# Side-chain swaps in a nanobody against phosphoglycerate dehydrogenase

The target is phosphoglycerate dehydrogenase from Bifidobacterium moukalabense.

Target sequence: MNNVLSIAWKLEWLQVHGYVREINGEQTLSTKALSLISKVPVVRLRLAVAKGMLEEGNTFHIPEDMLRDMRRGIKELQAKYNTTSMIEILYAEATK

Starting nanobody, numbered sequentially along the chain: QVQLQESGGGLVQAGGSLRLSCAASRSIDDFFAINWYRQPPGMQRELVATILGPFLTGYADSVKGRFTISRDRARNTVYLQMNSLKPEDTGVYYCNALELDPSSDDDYDYWGQGTQVTVSS

Modelled complex:
Amino acid sequence: MNNVLSIAWKLEWLQVHGYVREINGEQTLSTKALSLISKVPVVRLRLAVAKGMLEEGNTFHIPEDMLRDMRRGIKELQAKYNTTSMIEILYAEATK
Amino acid sequence: QVQLQESGGGLVQAGGSLRLSCAASRSIDDFFAINWYRQPPGMQRELVATILGPFLTGYADSVKGRFTISRDRARNTVYLQMNSLKPEDTGVYYCNALELDPSSDDDYDYWGQGTQVTVSS
Repeated sequence: MNNVLSIAWKLEWLQVHGYVREINGEQTLSTKALSLISKVPVVRLRLAVAKGMLEEGNTFHIPEDMLRDMRRGIKELQAKYNTTSMIEILYAEATK
Repeated sequence: QVQLQESGGGLVQAGGSLRLSCAASRSIDDFFAINWYRQPPGMQRELVATILGPFLTGYADSVKGRFTISRDRARNTVYLQMNSLKPEDTGVYYCNALELDPSSDDDYDYWGQGTQVTVSS
């Protein structure tokens, strides 16, 4: 994929299109965006939110098996796009 | 190779504030997680705050509402703003970055040297 656009431009695009939000001066991902970069199904993430194991802006209680699945999914996408940048990966997945 | 340099520690009275900085030698957007750990005197290191993925933050229950992790991408720097400090917050604070390796099962941990925080009553 041709990545001539800057990281800053891609981050702005992600913000305008609702993948990244600012809460109390900190940027955070929507659950849809987190699903895109990790390949964890959105329904699993929403269930974790409902159980208090994941809050927007708080990852401290994420189950270890979910963290492991997130890492695996991110690695698959890193290989697919030949980049370690999570912003690049999210942009690529959101625009395909 | 990644170098992490912590700064901002010191001696402060209970109720006071400090801001720690962790300057990275590479883009902080390349990491799966950037963490602050602390090691209280005579105890094991404990995770205090994390930025997981590009934007997802988390805090230990003992610091929620008092500590805030943030970043300045242009300066490759992560901050820990510590407010309403208590004597039990005393310890050496370490910056840690976790980089995923898509070609193996191994991941890479990078650690800073630590910065001392001492909160007196």

All structures and outcomes here come from comparing computer predictions, and none is measured.

## F32N

Q: Would F32N count as an affinity-maturing swap?

A: No, it sharply erodes predicted affinity relative to the starting design, the current lead. In CDR1, F32 rests against the target's helical R71, I74 and M86. With asparagine, no reliable binding position emerges, suggesting that a small amide cannot replace the ring on this largely nonpolar patch.

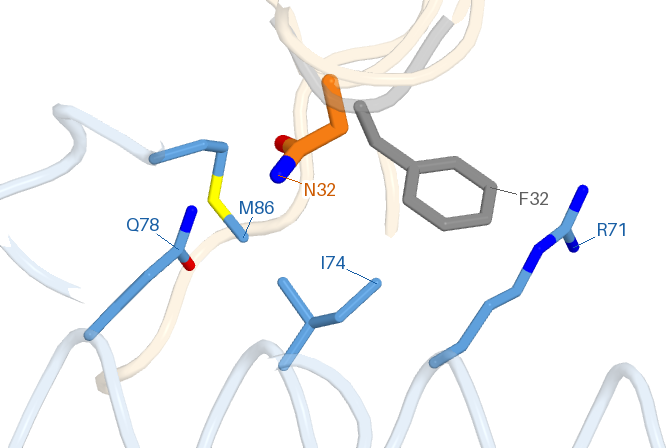
F32N beside target R71, I74 and M86, with the old side chain gray, the new one orange and target residues blue. Each close-up shows one of several predicted models, with close polar atoms joined by dashes; the discussion ignores those that don't recur across predictions.

## G58S

Q: Would G58S make the binder better?

A: Probably not; it looks worse in the prediction. CDR2's G58 only grazes the target loop from G57 to F60. Serine settles against target T59 and F60, and nearby binder residues gain contacts too, so the contacts do not explain the decline.

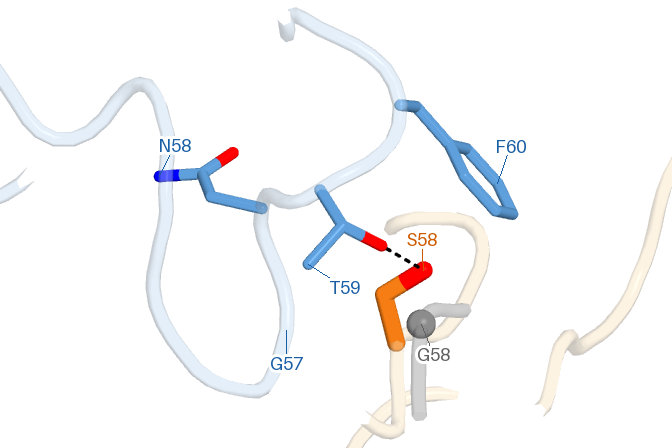
G58S beside target G57, N58, T59 and F60.

## F32E, F55I and L100M

Q: How do F32E, F55I and L100M affect the bound state?

A: The modelled bound state is greatly destabilised. Besides F32, the swaps replace CDR2's F55, which nestles among target L11, V20, Q27, T28 and L29, and CDR3's L100, which lies against target R71, I74 and K75. The candidate cannot be placed reliably. Lost hydrophobic fit is plausible, but no single swap can be blamed.

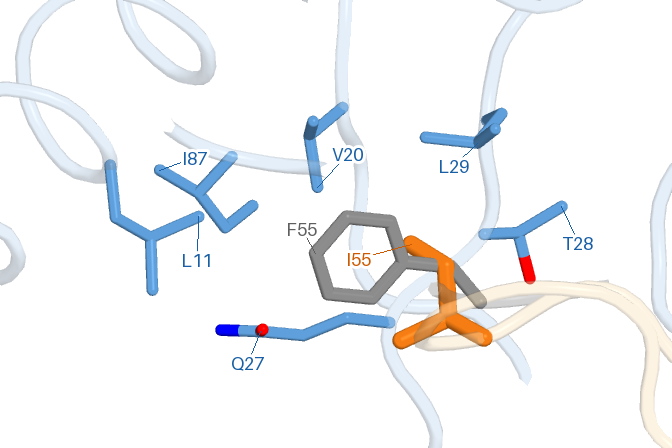
F55I beside target L11, V20, Q27, T28 and L29.

## L100I

Q: Would the nanobody bind better or worse after L100I?

A: Far worse, the prediction says. L100's fit against target R71, I74 and K75 gives way to an uncertain complex. Isoleucine is similarly hydrophobic but branches nearer the backbone, so shape probably matters here.

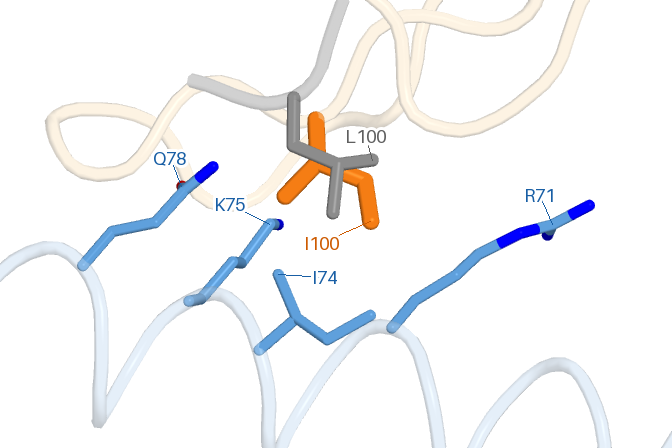
L100I beside target R71, I74, K75 and Q78.

## L100R

Q: Does L100R weaken binding?

A: Yes, predicted binding is much weaker, and no convincing complex forms. Arginine brings positive charge to where leucine meets target R71 and K75. Repulsion may contribute, although the isoleucine result suggests that losing leucine's shape is damaging enough.

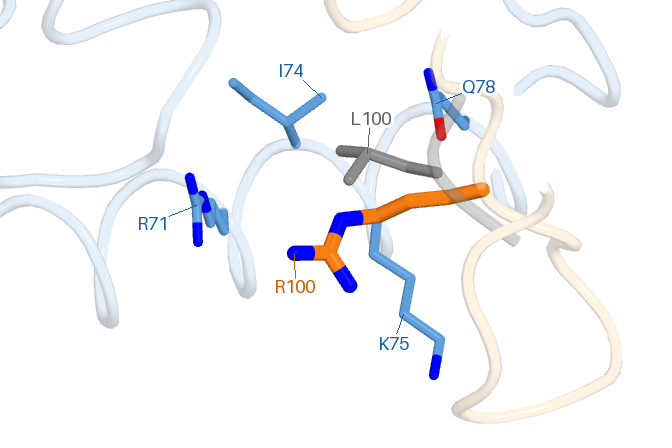
L100R beside target R71, I74, K75 and Q78.

## F32Y, P54L and P102Y

Q: Can the candidate with F32Y, P54L and P102Y out-bind the current lead?

A: Yes, it is predicted to, and it becomes the current lead. In CDR3, Y102 keeps proline's contacts with target K75 and Q78, reaches A79 and T84, and hydrogen-bonds to N82. Binder Y32 stays on target R71 and I74 but leaves M86, while CDR2's L54 retains target M86 and trades I37 for I87. The broader coverage may help, though no swap is isolated.

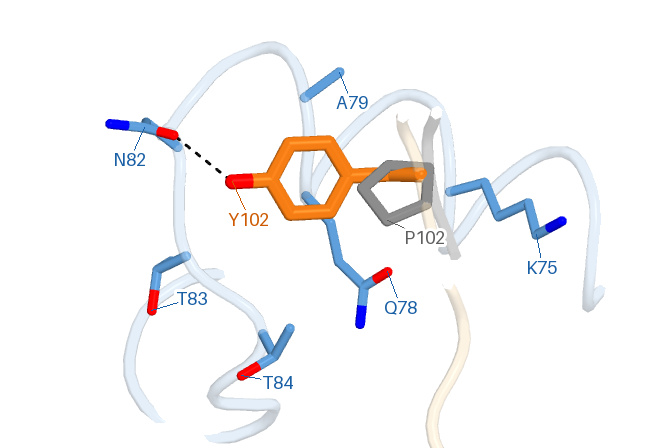
P102Y beside target K75, Q78, A79, N82 and T84.

## G53L

Q: Would G53L be considered an affinity-maturing swap?

A: Yes, predicted affinity rises greatly, and the swap is carried forward. CDR2's G53 has no lasting contact, whereas leucine reaches I74 on a target helix, probably filling a hydrophobic gap. Binder F55 also gains contact with target L11, although binder D29 slips off target I87 and binder L54 off target M86.

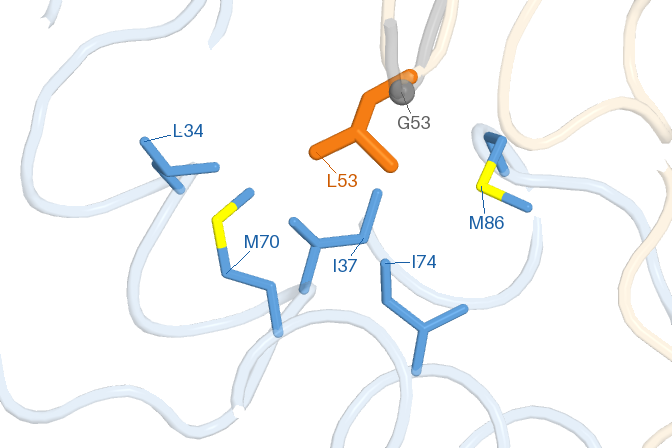
G53L beside target L34, I37, M70, I74 and M86.

## L56Q, D105W and D107Y

Q: Would L56Q, D105W and D107Y improve the binder?

A: Probably not; it is predicted to be far worse, with no dependable placement. In the current lead, CDR2's L56 lies against target L29 and L34. In CDR3, D107 forms a salt bridge with target K75, which binder D105 merely brushes. Making a greasy contact polar and removing the bridge could both hurt.

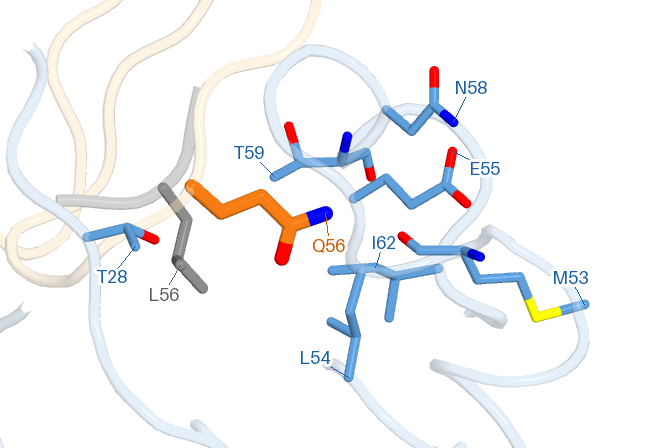
L56Q, overlaid on the earlier design's pose, beside target T28, N58, T59 and I62.

## D29W, T57V and Y102H

Q: What do D29W, T57V and Y102H do to the bound state?

A: They destabilise it in the model. CDR1's W29 trades a backbone hydrogen bond with target M86 for contact with I7, L11 and I87. CDR2's V57 keeps a backbone bond to target G57 but loses those to N58 and T59, and binder H102 no longer reaches target N82 or T84. Binder D30 also releases target T84 and S85. The added nonpolar contact apparently cannot repay the lost hydrogen bonds.

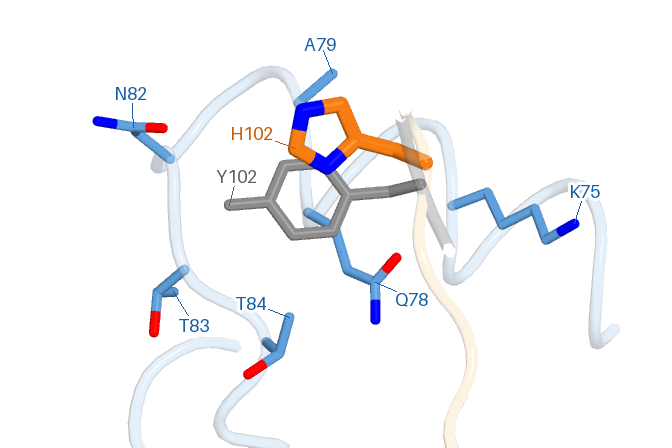
Y102H beside target K75, Q78, A79, N82 and T84.

## L53M, F55L, D105L and D106G

Q: Is binding better or worse after L53M, F55L, D105L and D106G?

A: Much worse, as computed. Binder M53 extends beyond target I74 to L34, I37 and M86, while binder L55 loses target T28 and gains I87. The CDR3 swaps remove negative charges that only skim target K75. Losing the ring or those charges may matter, but the contacts give no clear cause.

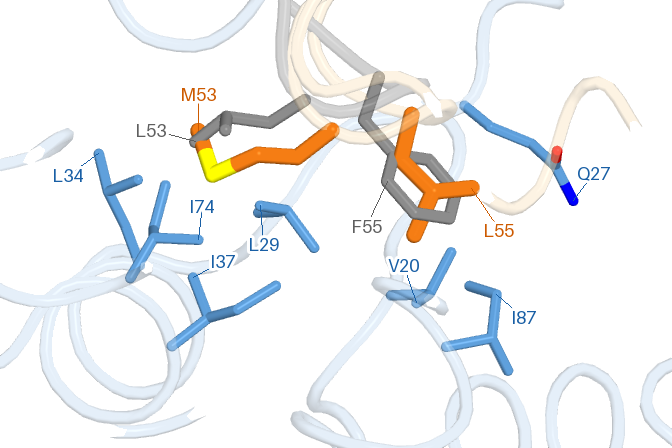
F55L and L53M beside target V20, L29, L34, I37 and I74.

## L53G, F55L, L56I and T57R

Q: Do L53G, F55L, L56I and T57R weaken binding?

A: Yes, severely in the prediction. Within CDR2, G53 gives up target I74, L55 loses target L11, Q27 and T28 while gaining I87, and I56 exchanges target L34 for T59. Binder R57 adds a salt bridge to target E26, which seems too little to offset the thinner hydrophobic packing.

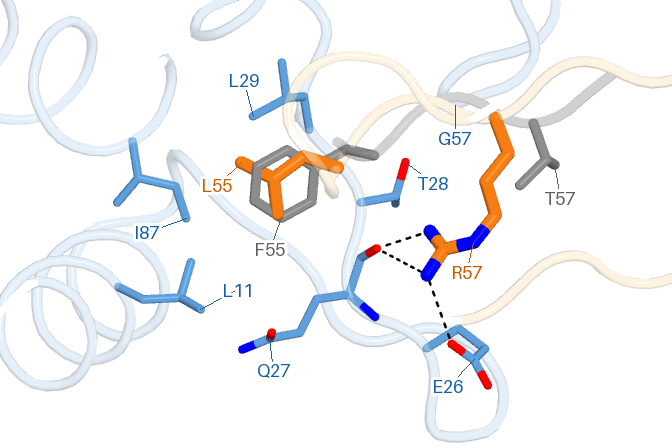
F55L and T57R beside target L11, E26, Q27, T28 and L29.

## F31R, Y59F, Y102T and D106S

Q: Can the candidate with F31R, Y59F, Y102T and D106S out-bind the current lead?

A: No, it is predicted to fall far short, and its position on the target is uncertain. In the current lead, F31 and D106 are peripheral, Y59 lies against target G57, and Y102 spreads over target K75, Q78, A79, N82 and T84. These contacts do not reveal which swap does the harm.

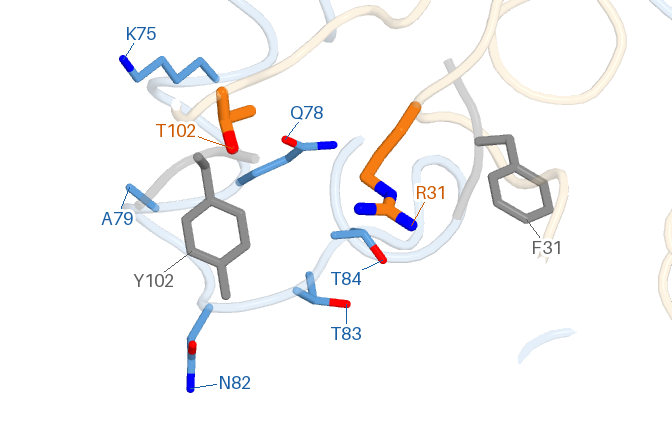
Y102T and F31R beside target K75, Q78, N82 and T84.

## Y32F, Y59R, E99L and Y102P

Q: Would Y32F, Y59R, E99L and Y102P mature affinity?

A: Yes, predicted affinity improves, and this candidate becomes the current lead. CDR2's R59 leaves target G57 for a salt bridge with E26, on a strand. The restored F32 meets target L67 and M70 as well as R71 and I74, while the restored P102 gives up target N82 and T84. Binder L99 makes no sustained contact, and binder D107 gains a salt bridge to target R71. Better charge pairing may help, but the credit belongs to the whole set.

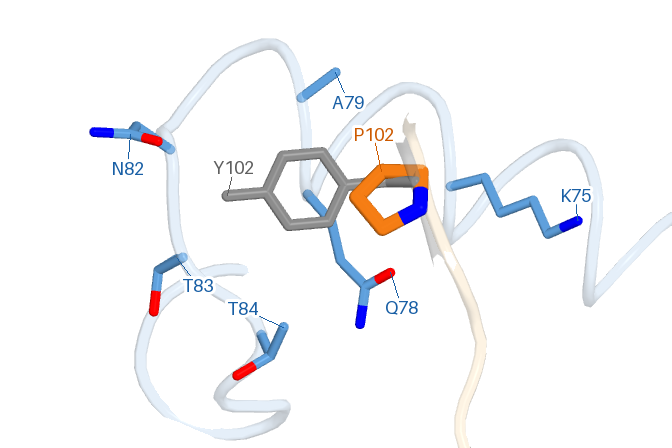
Y102P beside target K75, Q78, A79, N82 and T84.

## L56S, G58A and P102S

Q: Would L56S, G58A and P102S make the binder better?

A: Probably not; the computed result is far worse. Binder L56 covers target T28, L29, L34 and T59, whereas serine offers only hydrogen bonds to T28 and the L29 backbone. Binder A58 touches target F60, and S102 keeps proline's partners. Lost leucine packing is a plausible cause, as is a broken backbone bond between binder T57 and target T59.

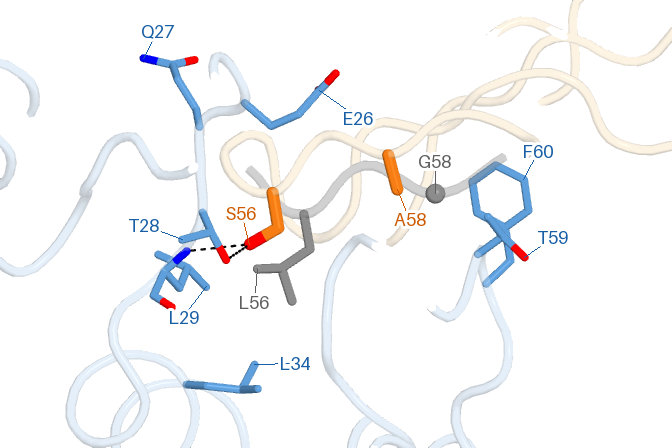
L56S and G58A beside target T28, L29, L34, T59 and F60.

## F32D, L56Q, T57H and R59I

Q: How would you characterise the impact of F32D, L56Q, T57H and R59I on the bound state?

A: It is heavily destabilised in the model, which finds no trustworthy arrangement. The hydrophobic F32 and L56 turn polar, and target E26 loses both its hydrogen-bond partner, binder T57, and its salt-bridge partner, binder R59. Any of these could contribute.

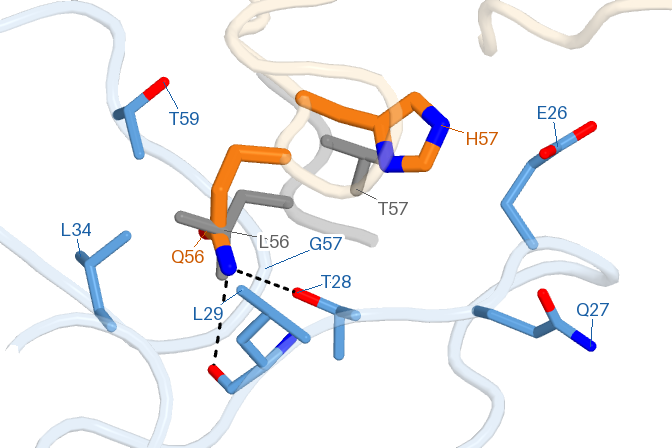
T57H and L56Q beside target E26, T28, L29, L34 and T59.

## L54A, F55Y, L100D and D101N

Q: Would the nanobody bind better or worse after L54A, F55Y, L100D and D101N?

A: Far worse, by prediction. Binder A54 loses target I87, and binder Y55 keeps only that residue, leaving the site around target L11, V20 and L29. The added hydroxyl may suit that greasy site poorly. Binder D100 forms a salt bridge with target R71 but abandons I74, while binder N101 stays marginal. The individual effects cannot be separated.

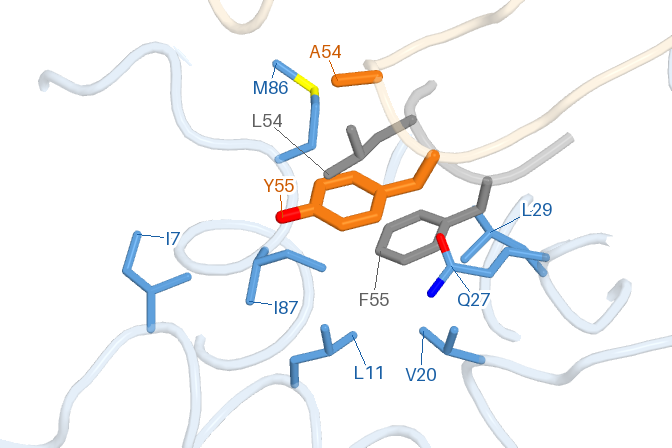
F55Y and L54A beside target L11, V20, L29, M86 and I87.

## F55D

Q: Does F55D weaken binding?

A: Yes, the predicted loss is large. Aspartate stays near target Q27 and T28 but loses the hydrophobic L11, V20, L29 and I87. Binder F32 also comes away from target L67 and M70. A short, charged side chain seems a poor substitute for the phenyl ring.

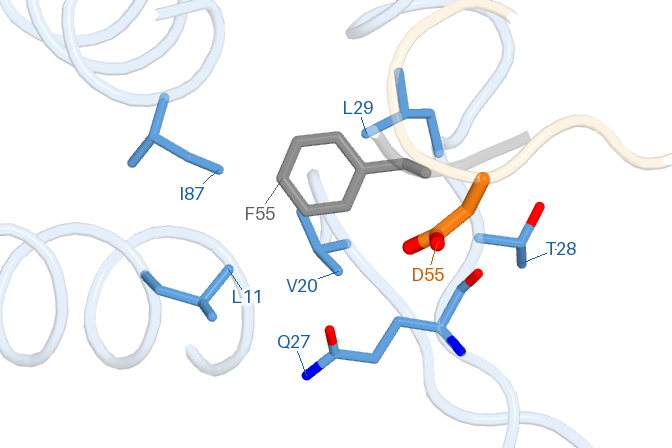
F55D beside target L11, V20, Q27, T28, L29 and I87.

## R26E, G58S and L100F

Q: Can the candidate with R26E, G58S and L100F out-bind the current lead?

A: No, it is expected to fall short. CDR1's E26 has no regular target partner, binder F100 keeps leucine's contacts, and binder S58 again presses on target T59 and F60. Binder L53 loses target I74, and binder T57 its backbone pairing with target T59. G58S is unfavorable alone in the starting design, so it may contribute here.

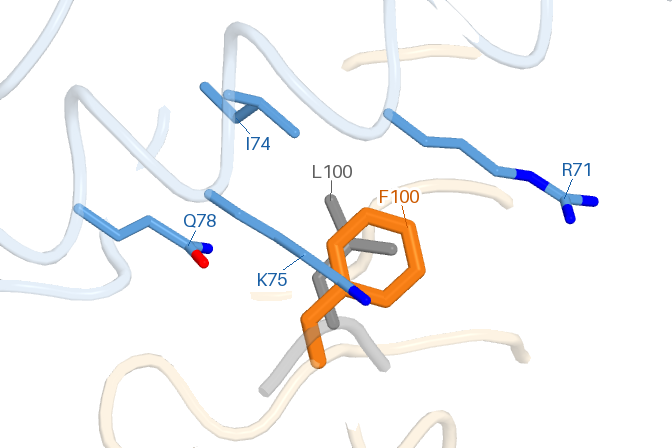
L100F beside target R71, I74, K75 and Q78.

## G53L, P54L, Y59R and E99L together

The best design carries G53L, P54L, Y59R and E99L. It is predicted to bind far better than the start, with a confidently modelled interface.

Final sequence: QVQLQESGGGLVQAGGSLRLSCAASRSIDDFFAINWYRQPPGMQRELVATILLLFLTGRADSVKGRFTISRDRARNTVYLQMNSLKPEDTGVYYCNALLLDPSSDDDYDYWGQGTQVTVSS

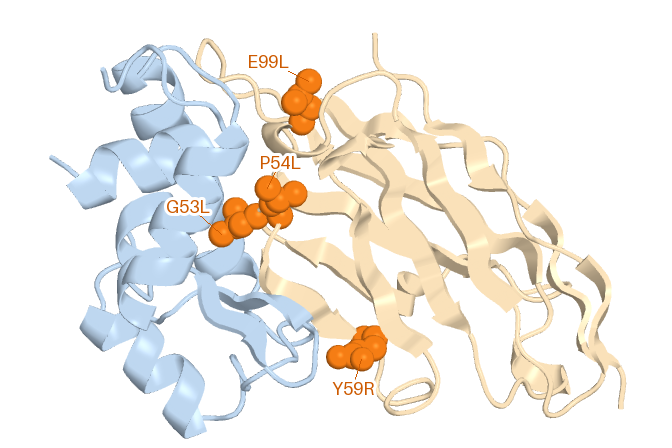
The whole final complex, with the target pale blue, the binder pale orange and side chains that differ from the start as orange spheres.

## What this target wants from a binder

The predictions favor closely fitting hydrophobic side chains. Around target I74, these are an aromatic ring at binder position 32 and leucines at 53 and 100, with G53L the only gain traced to a single swap. Binder F55 suits the site around target L11, V20 and L29, binder L56 covers target L29 and L34, and binder L54 meets target I87.

The favored designs add polar contacts. Binder T57 pairs with the backbone of target T59, and binder D30 hydrogen-bonds to target T84 and S85. Salt bridges join binder R59 to target E26, and binder D107 to target R71 and K75. Both proline and tyrosine at binder position 102 appear in improved candidates.

The predictions argue against small polar or acidic side chains at binder positions 32 and 55, enlarging its G58, or replacing its L100, even with isoleucine. Polar residues at 56 also look unfavorable, though that evidence comes only from combined swaps.